Scientist: The target is HrpB, an ATP-dependent helicase from bacteria, and the stretch used here may be only one domain of it. The binder is a nanobody. Residues in both are numbered straight along the chain, not by an antibody scheme.

Target sequence: MPSGSRVRVDYADPAAPVLAVKLQETFGWADAPRVAGGRVPVLLHLLSPAGRPVAVTADLASFWRTGYPQVRAELRGRYPRHPWPEDPTTAEPTRRAAPRRR
Starting binder sequence: QVQLQESGGGLVQPGGSLRLSCAASGTDVSENDNGWYRQAPGKERELVASIISGGFTNYAESVEGRFTISRDNVKNTLYLQMNSLKPEDTAMYYCRDFDSDSWGQGTQVTVSS

Structure prediction before any mutation:
């Protein structure tokens, strides 16, 4: 759990903690994480590879079904070296990631 | 200095529709990330719809296919179109500006036969 270390939960509103994370790091997730023993839902700010917002959601499963296809269609042309799986829930999260090229 | 005011709530029968409005001042909704939350009695607030400045929208599973978030940049107003309403949608509805972390006062939606 703590080994992910890139988790930067913002508790400015303790009733609605915020996690800003690049979309590719959430591949393989079925649901948004919860904190405080599962009692406090986390609001996800999903970011492009360049760190710009692409979604705000507390329901990651719904995002995968309805939002991600639109994000993928829009952004895969701008970020062709990044992975854009058709089914992100079975994809491995990308921690290595900048594309390799010459 | 950001102010948000919701309107459009009311009593509606199951299967009915309502459109909520959130008039904003002190900010430009077209440049911000915004959302609609709801809170039923005895429950935590939940995000039901969001729209980011780039125009992508997202929805909670419970409202997927029934609710639509949108905005009118000329009127500086955020909307929530709610169709096929169910008793489970009964709640106080709030708009939120994520950039300033501002909330409106809320508008009540009651779905009852």
């Amino acid at each position: 759990m703590p080994s992910g270390s890139r988790v930067r939960v913002d508790y400015a509103d303790p009733a609605a903690p915020v996690l800003a994370v690049k979309l590719q790091e959430t591949f393989g997730w079925a649901d948004a994480p919860r904190v405080a023993g599962g009692r406090v839902p986390v609001l996800l700010h999903l970011l492009s590879p360049a760190g710009r917002p692409v979604a705000v959601t507390a329901d990651l499963a719904s995002f995968w079904r309805t939002g991600y296809p639109q994000v993928r269609a829009e952004l895969r042309g701008r970020y062709p070296r990044h992975p854009w799986p058709e089914d992100p829930t079975t994809a491995e999260p990308t921690r290595r990631a900048a594309p390799r090229r010459r | 200095q950001v102010q948000l005011q919701e309107s459009g709530g009311g009593l509606v029968q199951p299967g009915g529709s309502l459109r909520l409005s959130c008039a904003a001042s002190g900010t430009d909704v077209s440049e911000n990330d915004n959302g609609w939350y709801r809170q039923a009695p005895g429950k935590e607030r939940e995000l039901v719809a969001s729209i980011i400045s780039g125009g992508f929208t997202n929805y909670a599973e419970s409202v997927e296919g029934r609710f639509t978030i949108s905005r009118d940049n000329v009127k500086n107003t955020l909307y929530l179109q709610m169709n096929s309403l169910k008793p489970e949608d009964t709640a106080m509805y709030y708009c939120r500006d994520f950039d300033s972390d501002s909330w409106g006062q809320g508008t009540q939606v009651t779905v009852s036969s």

Where on the target does the binder sit?

Colleague: On a patch built around a strand, the target's Val54 to Thr57, with Leu43 and His45 on a neighbouring strand. Helix residues flank it: Ser62, Phe63, Arg65, Gln70, Val71, Glu74 and Leu75. Loop residues Arg52, Pro53 and Asp59 complete the edge. So the middle is largely greasy and the rim is polar or charged. Bear in mind that nothing here comes from the bench: the structures and all the binding effects are computed predictions.

Scientist: What holds the starting binder there?

Colleague: Mostly its second loop, CDR2. The binder's Phe56 sits against the target's Val54, Val71 and Glu74, and its Ser50 hydrogen-bonds to the backbone of Val56. Nearby, the binder's Glu64 forms a salt bridge with the target's Arg65, while Phe98 in CDR3 covers Leu43 and Val56. This starting design is the first template.

Scientist: Trial 1 is D33Q + G54L, one edit in CDR1 and one in CDR2. Does this variant lose or gain affinity relative to the template?

Colleague: In the template, the binder's Asp33 only grazes the target's Pro53, and Gly54 has no steady contact. The variant is predicted to gain affinity, so it becomes the new template. Gln33 now rests against the target's Pro53 and Val56, and Leu54 makes light contact with Pro53 and Val54. A likely reason is that the new side chains cover more of the surface, but the two edits came together, so neither can claim the gain.

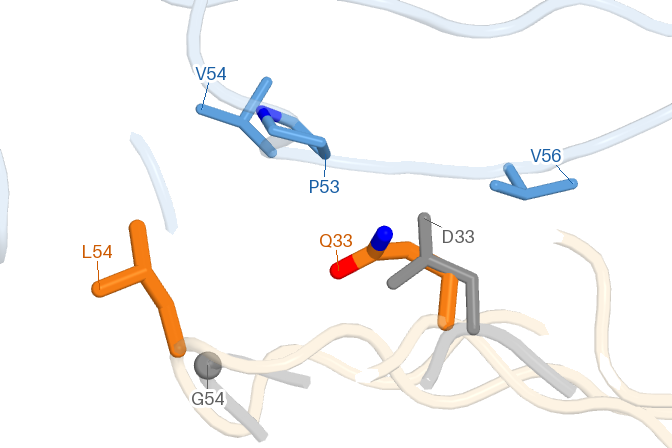
Close-up of D33Q + G54L, with the old side chains in gray, the new ones in orange and the target's Pro53, Val54 and Val56 in blue. Throughout, dashed lines are the polar contacts of just the one model drawn; the discussion ignores those that don't recur across predictions.

Scientist: Trial 2 is L54V in CDR2. Does it improve the affinity of the binder for the target?

Colleague: Leu54 has only light contact with the target's Pro53 and Val54. No, predicted affinity drops, and by a large margin, so the template stays. The model cannot settle on a reliable placement for Val54, which leaves no new contacts to read. Valine is shorter than leucine and may reach less well, yet such light contacts don't explain so large a fall.

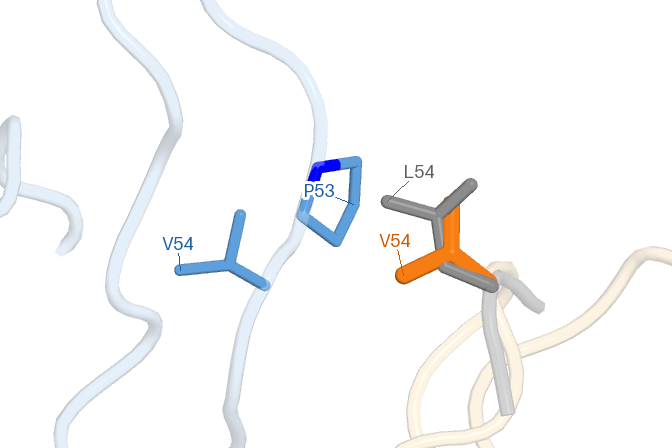
Close-up of L54V, laid onto the template's pose, with the target's Pro53 and Val54.

Scientist: Trial 3 goes the other way in size at the same position: L54Y. Should it be considered a downgrade from the template?

Colleague: The residue being replaced is the same Leu54, lightly touching the target's Pro53 and Val54. Yes, it is predicted to be a clear downgrade, and the template is unchanged. Again the modelled complex is too uncertain to give contacts for the new residue. Tyrosine is much bulkier than leucine and carries a hydroxyl, so it may simply fit badly, though the contacts can't confirm that.

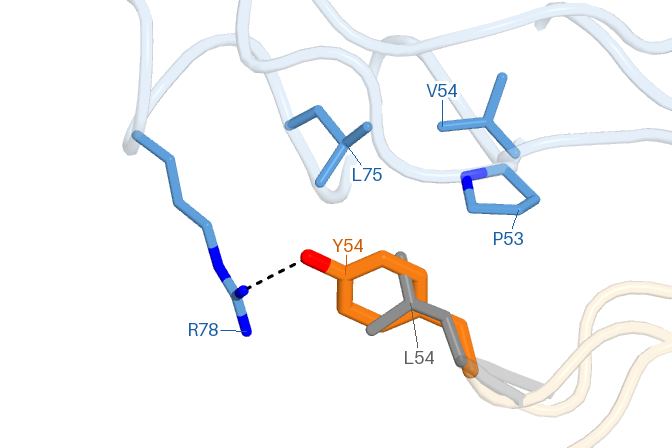
Close-up of L54Y, with the target's Pro53, Val54, Leu75 and Arg78.

Scientist: Trial 4 is F56R, also in CDR2. Phe56 lies against the target's Val54, Gln70, Val71, Glu74 and Leu75. With an acidic residue in reach, would arginine strengthen the grip?

Colleague: No, the prediction is a weaker grip, and Phe56 stays in the template. The arginine does find partners: a salt bridge with the target's Glu74 and a hydrogen bond to the backbone of Val54. But of the old packing, only that on Val71 remains. The likely reason is that a charged chain doesn't replace the greasy cover an aromatic ring gives here.

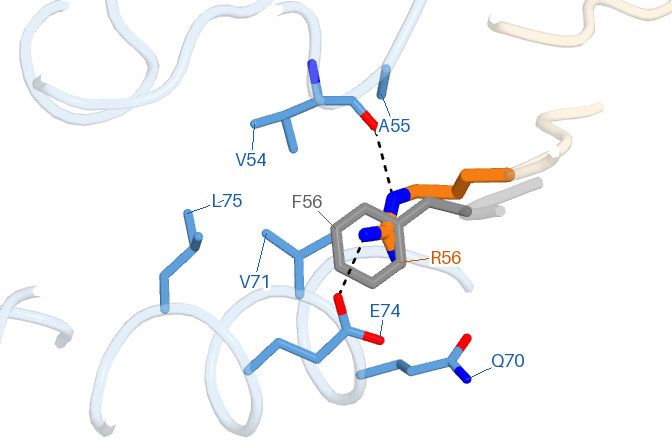
Close-up of F56R, with the target's Val54, Ala55, Gln70, Val71, Glu74 and Leu75.

Scientist: Trial 5 is T57V, next door in CDR2. I'm tempted to drop it from the panel. Would that mean missing a better binder?

Colleague: Thr57 barely reaches the target, brushing Gln70. No, drop it: binding is predicted to decline sharply, and the template holds. No trustworthy pose emerges for the valine. The two side chains are similar in size, so the lost hydroxyl is the obvious chemical difference, but the slight contact with Gln70 doesn't explain a fall this large.

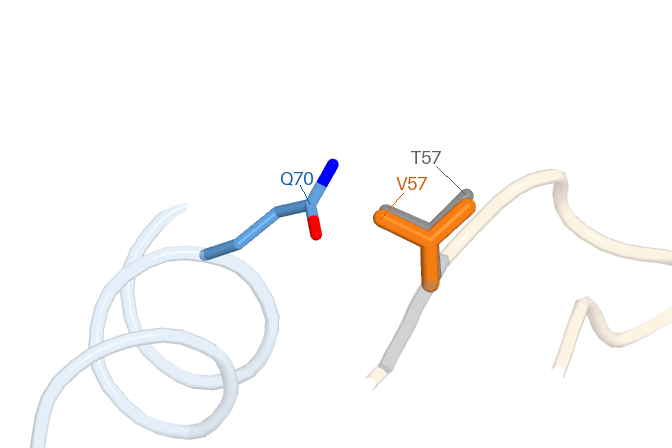
Close-up of T57V, with the target's Gln70.

Scientist: Trial 6 is Q33A + F56R, which pairs a CDR1 edit with the arginine from trial 4. What is the binding consequence?

Colleague: The template's Gln33 rests on the target's Pro53 and Val56, and Phe56 covers Val54, Gln70, Val71, Glu74 and Leu75. The pair is predicted to give much reduced binding, so the template stays. Neither new residue can be placed with confidence. F56R alone is already predicted to be worse, and the pair falls further, which hints that trimming Gln33 to alanine costs something too. Q33A isn't tested alone, so that remains a hint.

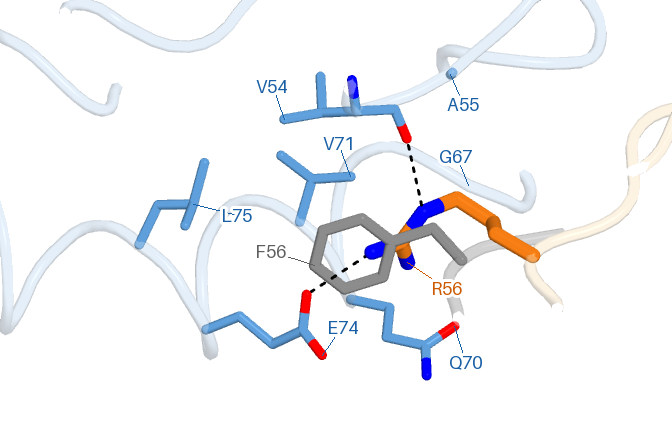
Close-up of F56R from the Q33A + F56R pair, with the target's Val54, Ala55, Gly67, Gln70, Val71, Glu74 and Leu75.

Scientist: Trial 7 is S50R, at the start of CDR2. Does it lose or gain affinity relative to the template?

Colleague: Ser50 is small, sits against the target's Val56 and hydrogen-bonds through its side chain to that residue's backbone. The variant is predicted to lose a great deal of affinity, and the template is kept. The model offers no dependable position for the arginine. A long side chain probably doesn't fit where serine sits so closely.

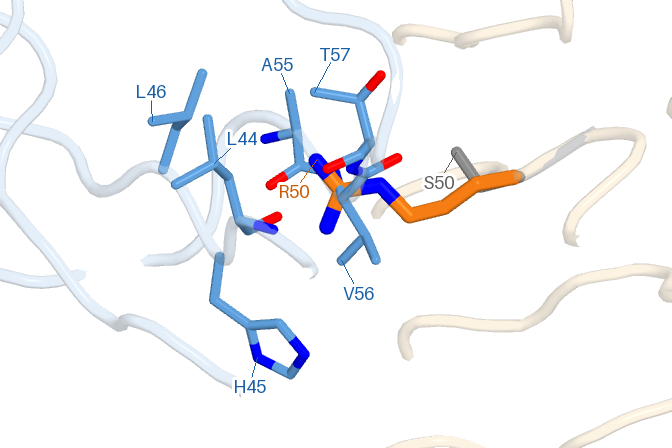
Close-up of S50R, laid onto the template's pose, with the target's Leu44, His45, Leu46, Ala55, Val56 and Thr57.

Scientist: Trial 8 puts an uncharged aromatic there instead: S50Y. Does it improve affinity for the target?

Colleague: The edit gives up the same serine, with its contact and hydrogen bond at the target's Val56. No, predicted affinity drops steeply, and Ser50 stays. Where the tyrosine would settle is unclear. Since this side chain is neutral, charge alone can't explain the losses at position 50; bulk is the simpler inference.

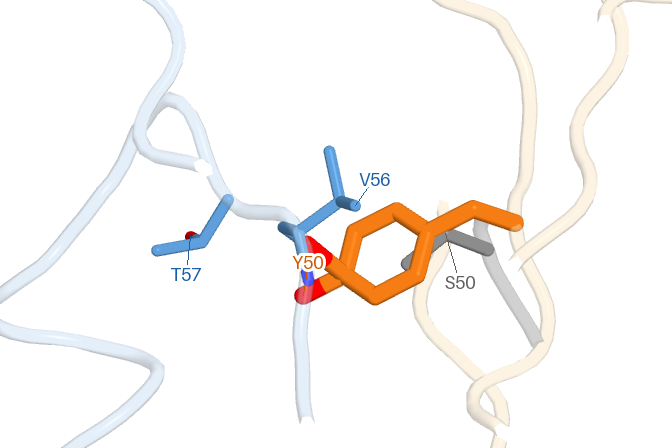
Close-up of S50Y, with the target's Val56 and Thr57.

Scientist: Trial 9 is N58Y + F98W, one edit in CDR2 and one in CDR3. Is the pair a downgrade from the template?

Colleague: Asn58 sits against the target's Phe63, and Phe98 against Leu43 and Val56. Yes, a marked downgrade by prediction, so the template carries on unchanged. The variant's pose is too doubtful to yield contacts. Both new side chains are larger than the old ones, so crowding is a fair guess, but this trial can't say which edit does the harm.

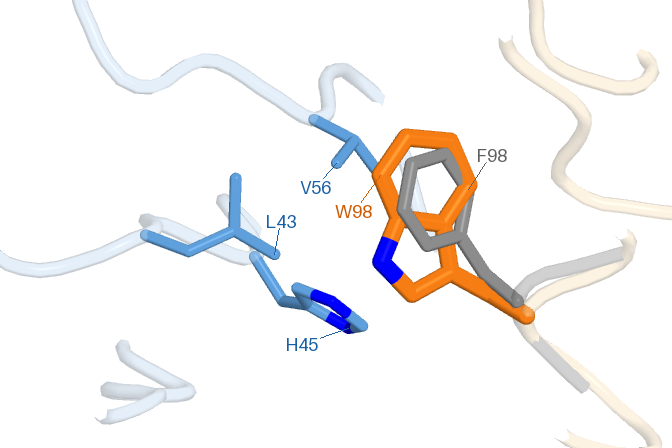
Close-up of F98W from the N58Y + F98W pair, laid onto the template's pose, with the target's Leu43, His45 and Val56.

Scientist: Trial 10 is I52T in CDR2. Ile52 lies against the target's Val54 and Ala55, so this swaps a greasy residue for a more polar one. Would it strengthen the grip?

Colleague: Yes, it is predicted to strengthen binding, and the variant becomes the new template. Thr52 keeps the contacts with Val54 and Ala55, adds Pro53, and hydrogen-bonds through its side chain to the backbone of Pro53. That added bond is the likely reason. The binder's Leu54 also now leans on the target's Arg52, although Glu64 loses its hydrogen bond to Ser62.

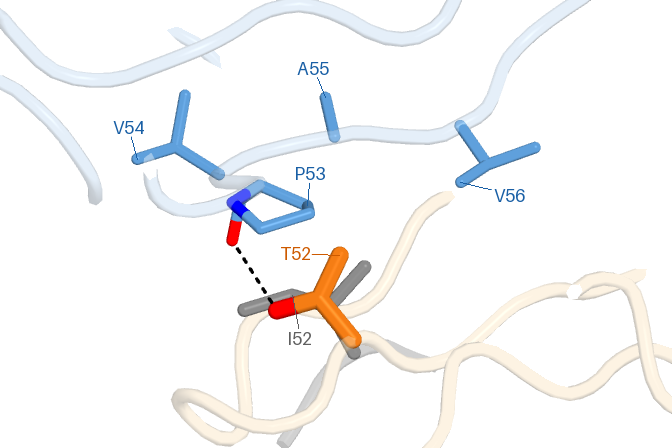
Close-up of I52T, with the target's Pro53, Val54, Ala55 and Val56.

Scientist: Trial 11 returns to position 50 with a negative charge, S50E. I'm tempted to leave it out. Would I miss a better binder?

Colleague: Ser50 still has its contact and hydrogen bond at the target's Val56. No, leave it out: binding is predicted to fall heavily, and the template stands. The glutamate gets no reliable placement. Positive, neutral and negative replacements have now all done badly here, which again points to size rather than charge.

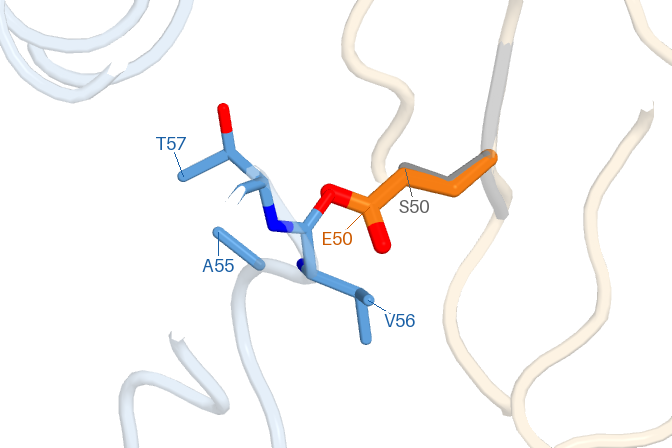
Close-up of S50E, laid onto the template's pose, with the target's Ala55, Val56 and Thr57.

Scientist: Trial 12 is S50R + F56Y, both in CDR2. Summarise the binding consequence.

Colleague: The edits replace the serine at the target's Val56 and the phenylalanine that covers Val54, Val71, Glu74 and Leu75. Binding is predicted to be greatly reduced, and the template is kept. Neither new side chain can be located with any assurance. S50R alone fell just as badly on the earlier template, so it may be enough to explain this result. What F56Y does by itself stays unknown.

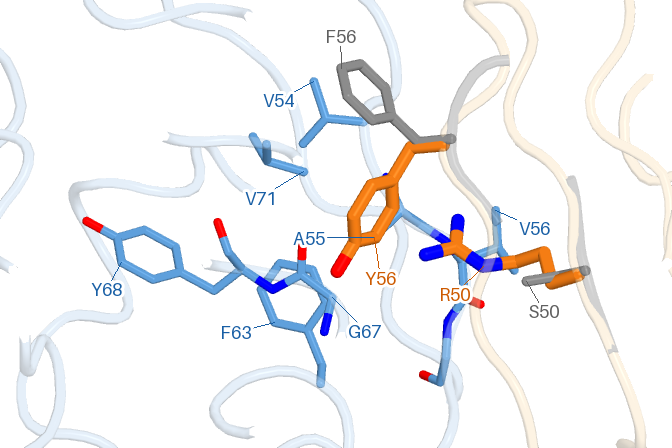
Close-up of S50R + F56Y, laid onto the template's pose, with the target's Val54, Ala55, Val56, Thr57, Phe63, Gly67, Tyr68 and Val71.

Scientist: Trial 13 is N58F in CDR2. Does it lose or gain affinity relative to the template?

Colleague: In this template Asn58 has only faint contacts, with the target's Val54, Ala55, Val56, Phe63 and Gly67. The variant is predicted to lose affinity, so Asn58 stays. Yet Phe58 presses firmly on the target's Thr57, Ser62 and Phe63. More contact without better binding suggests the large ring is accommodated at a cost, though the contacts don't show what that cost is.

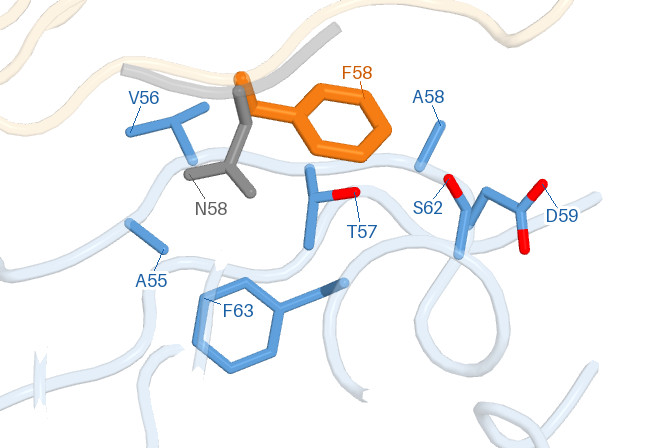
Close-up of N58F, with the target's Ala55, Val56, Thr57, Ala58, Asp59, Ser62 and Phe63.

Scientist: Trial 14 is S50W + S53F, two aromatics in CDR2. Does the pair improve affinity?

Colleague: Ser50 has its usual contact and hydrogen bond at the target's Val56, and the binder's Ser53 hydrogen-bonds to the target's Arg52. No, predicted affinity drops severely, and the template is unchanged. The model is unsure where either aromatic goes. Tryptophan at position 50 fits the pattern of bulk being poorly tolerated, but the share owed to S53F can't be separated.

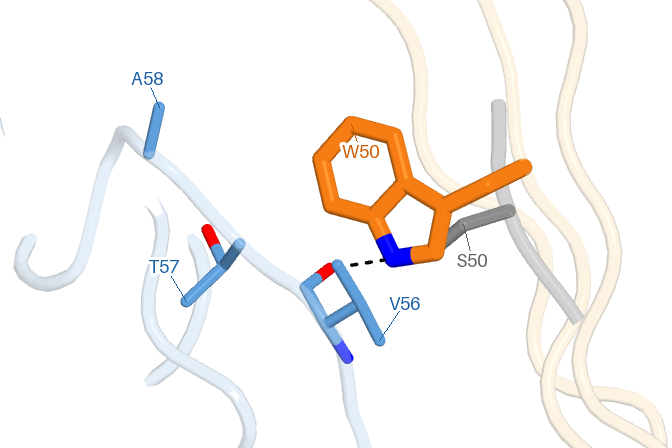
Close-up of S50W from the S50W + S53F pair, with the target's Val56, Thr57 and Ala58.

Scientist: Trial 15 takes position 58 down in size: N58A. Is it a downgrade from the template?

Colleague: Asn58 makes those same faint contacts around the target's Val56 and Phe63. No, it is predicted to be an upgrade, and it becomes the new template. Ala58 still only skims the target, at Val56, Thr57 and Phe63, while the binder's Glu64 regains its hydrogen bond to Ser62. A small side chain probably suits this spot better than a bulky one.

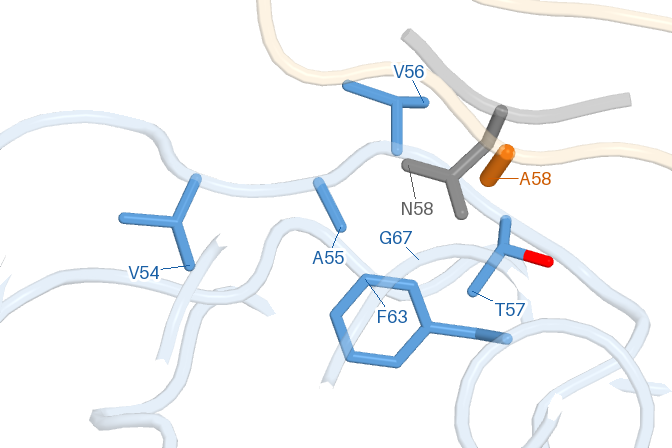
Close-up of N58A, with the target's Val54, Ala55, Val56, Thr57, Phe63 and Gly67.

Scientist: Trial 16 repeats S50R, now on the updated template. Would it strengthen the grip this time?

Colleague: Ser50's contact and hydrogen bond at the target's Val56 are unchanged. No, the grip is again predicted to weaken severely, and the template stays. The arginine still has no believable position. The neighbouring edits at 52 and 58 evidently don't make room for it.

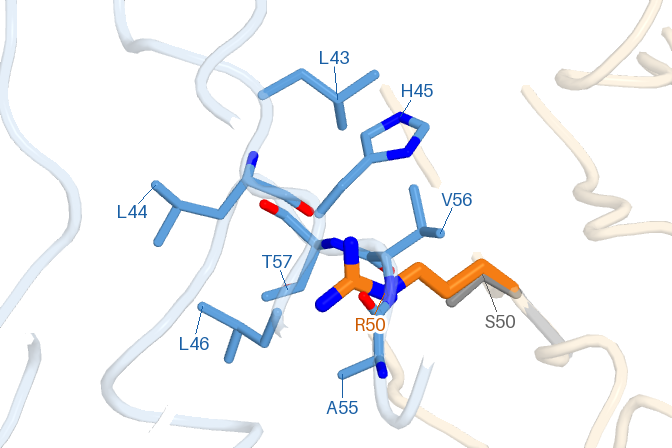
Close-up of S50R on the updated template, laid onto that template's pose, with the target's Leu43, Leu44, His45, Leu46, Ala55, Val56 and Thr57.

Scientist: Trial 17 is F56Q + T57V in CDR2. If I drop it, do I miss a better binder?

Colleague: Phe56 covers the target's Val54, Gln70, Val71, Glu74 and Leu75, while Thr57 just skims Phe63 and Gly67. No, drop it; predicted binding declines sharply, and the template remains. No contacts can be read for the new pair. T57V was already costly alone, and glutamine lacks the aromatic ring of phenylalanine, so both edits may contribute.

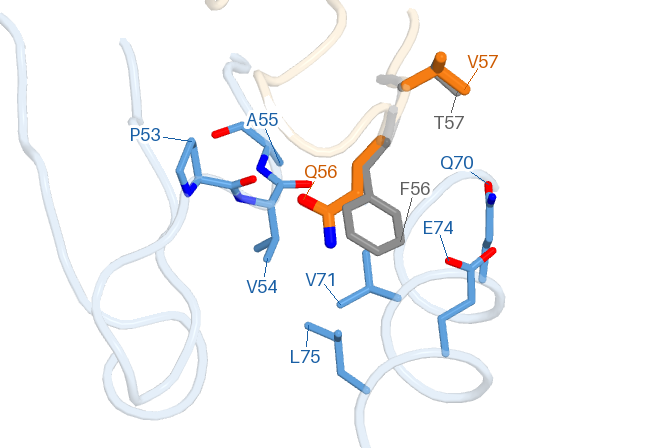
Close-up of F56Q + T57V, laid onto the template's pose, with the target's Pro53, Val54, Ala55, Gln70, Val71, Glu74 and Leu75.

Scientist: Trial 18 is S50L + A58W, again in CDR2. What is the consequence for binding?

Colleague: Ser50 holds its place at the target's Val56, and Ala58 lightly touches Val56, Thr57 and Phe63. The prediction is strongly reduced binding, so the template is kept. The modelled pose is not dependable. Both edits add bulk where smaller residues have fared better, but the pair doesn't reveal which matters more.

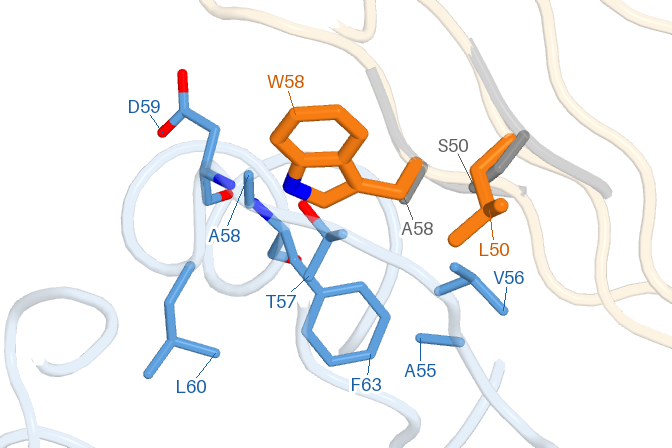
Close-up of S50L + A58W, laid onto the template's pose, with the target's Ala55, Val56, Thr57, Ala58, Asp59, Leu60 and Phe63.

Scientist: Trial 19 is Q33D, which restores the original CDR1 residue in the present template. Does it lose or gain affinity?

Colleague: Gln33 rests on the target's Pro53 and Val56. Neither gain nor loss: predicted affinity is about the same, so the template keeps Gln33. Asp33 touches the same two residues, which probably explains the tie. It also hints that Leu54 matters more than Gln33 to the gain in trial 1, although the surrounding residues have changed since then.

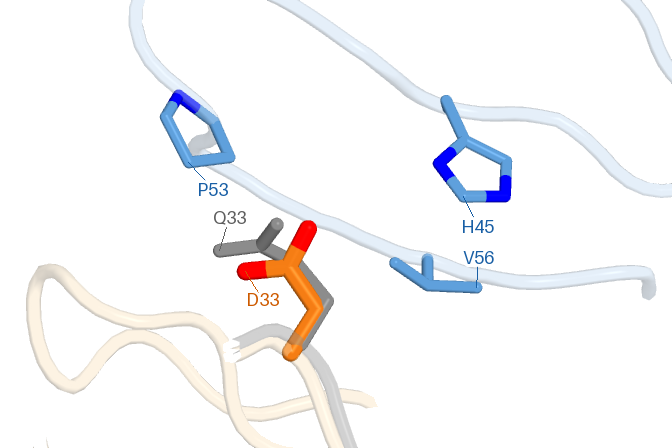
Close-up of Q33D, with the target's His45, Pro53 and Val56.

Scientist: Which design is the overall best, then?

Colleague: The template from trial 15, which carries D33Q, G54L, I52T and N58A. It is predicted to bind far better than the starting design, though the model is only moderately confident in its interface.

Best binder sequence: QVQLQESGGGLVQPGGSLRLSCAASGTDVSENQNGWYRQAPGKERELVASITSLGFTAYAESVEGRFTISRDNVKNTLYLQMNSLKPEDTAMYYCRDFDSDSWGQGTQVTVSS

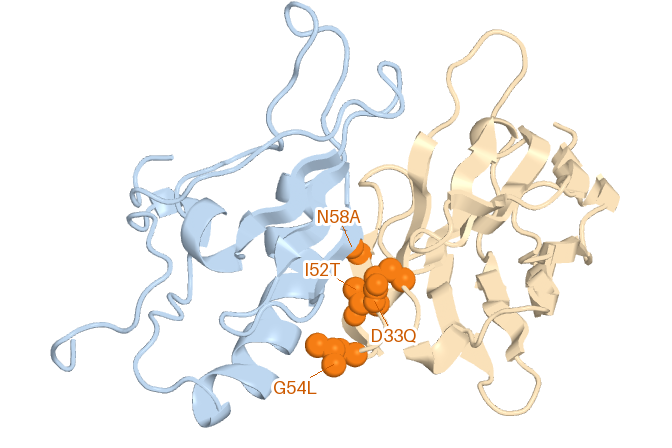
The whole final complex, with the target in pale blue, the binder in pale orange and the side chains that differ from the start as orange spheres.

Scientist: What does this target want from a binder?

Colleague: The predictions favor a close-fitting CDR2 over the target's Pro53 to Val56 strip. Position 50 should stay a small serine that hydrogen-bonds to the backbone of Val56: every larger residue tried there is predicted to do far worse, though leucine and tryptophan were tried only alongside other edits. Position 52 favors threonine, which touches the strip and bonds to the backbone of Pro53. Position 58 favors a small alanine. Phenylalanine there is worse, and tyrosine and tryptophan appear only in failing pairs.

Scientist: And the rest of the loop?

Colleague: Position 56 wants a greasy aromatic, phenylalanine, against the target's Val54, Val71 and Leu75. Arginine is worse there even with a salt bridge to Glu74; tyrosine and glutamine were never isolated. Position 54 favors leucine over valine or tyrosine, and position 57 favors threonine over valine, but the contacts explain neither preference well.

Scientist: What about the positions outside CDR2?

Colleague: Position 33 accepts glutamine or aspartate equally. Phe98 is worth keeping over the target's Leu43 and Val56, though tryptophan there was tried only with N58Y. Keep Glu64 too, for its salt bridge with the target's Arg65. The binder's Glu61 sits near the target's Asp59, a like charge that may be unfavorable, but no trial tests it. Above all, avoid bulk at 50 and 58, and don't trade the greasy contact at 56 for charge.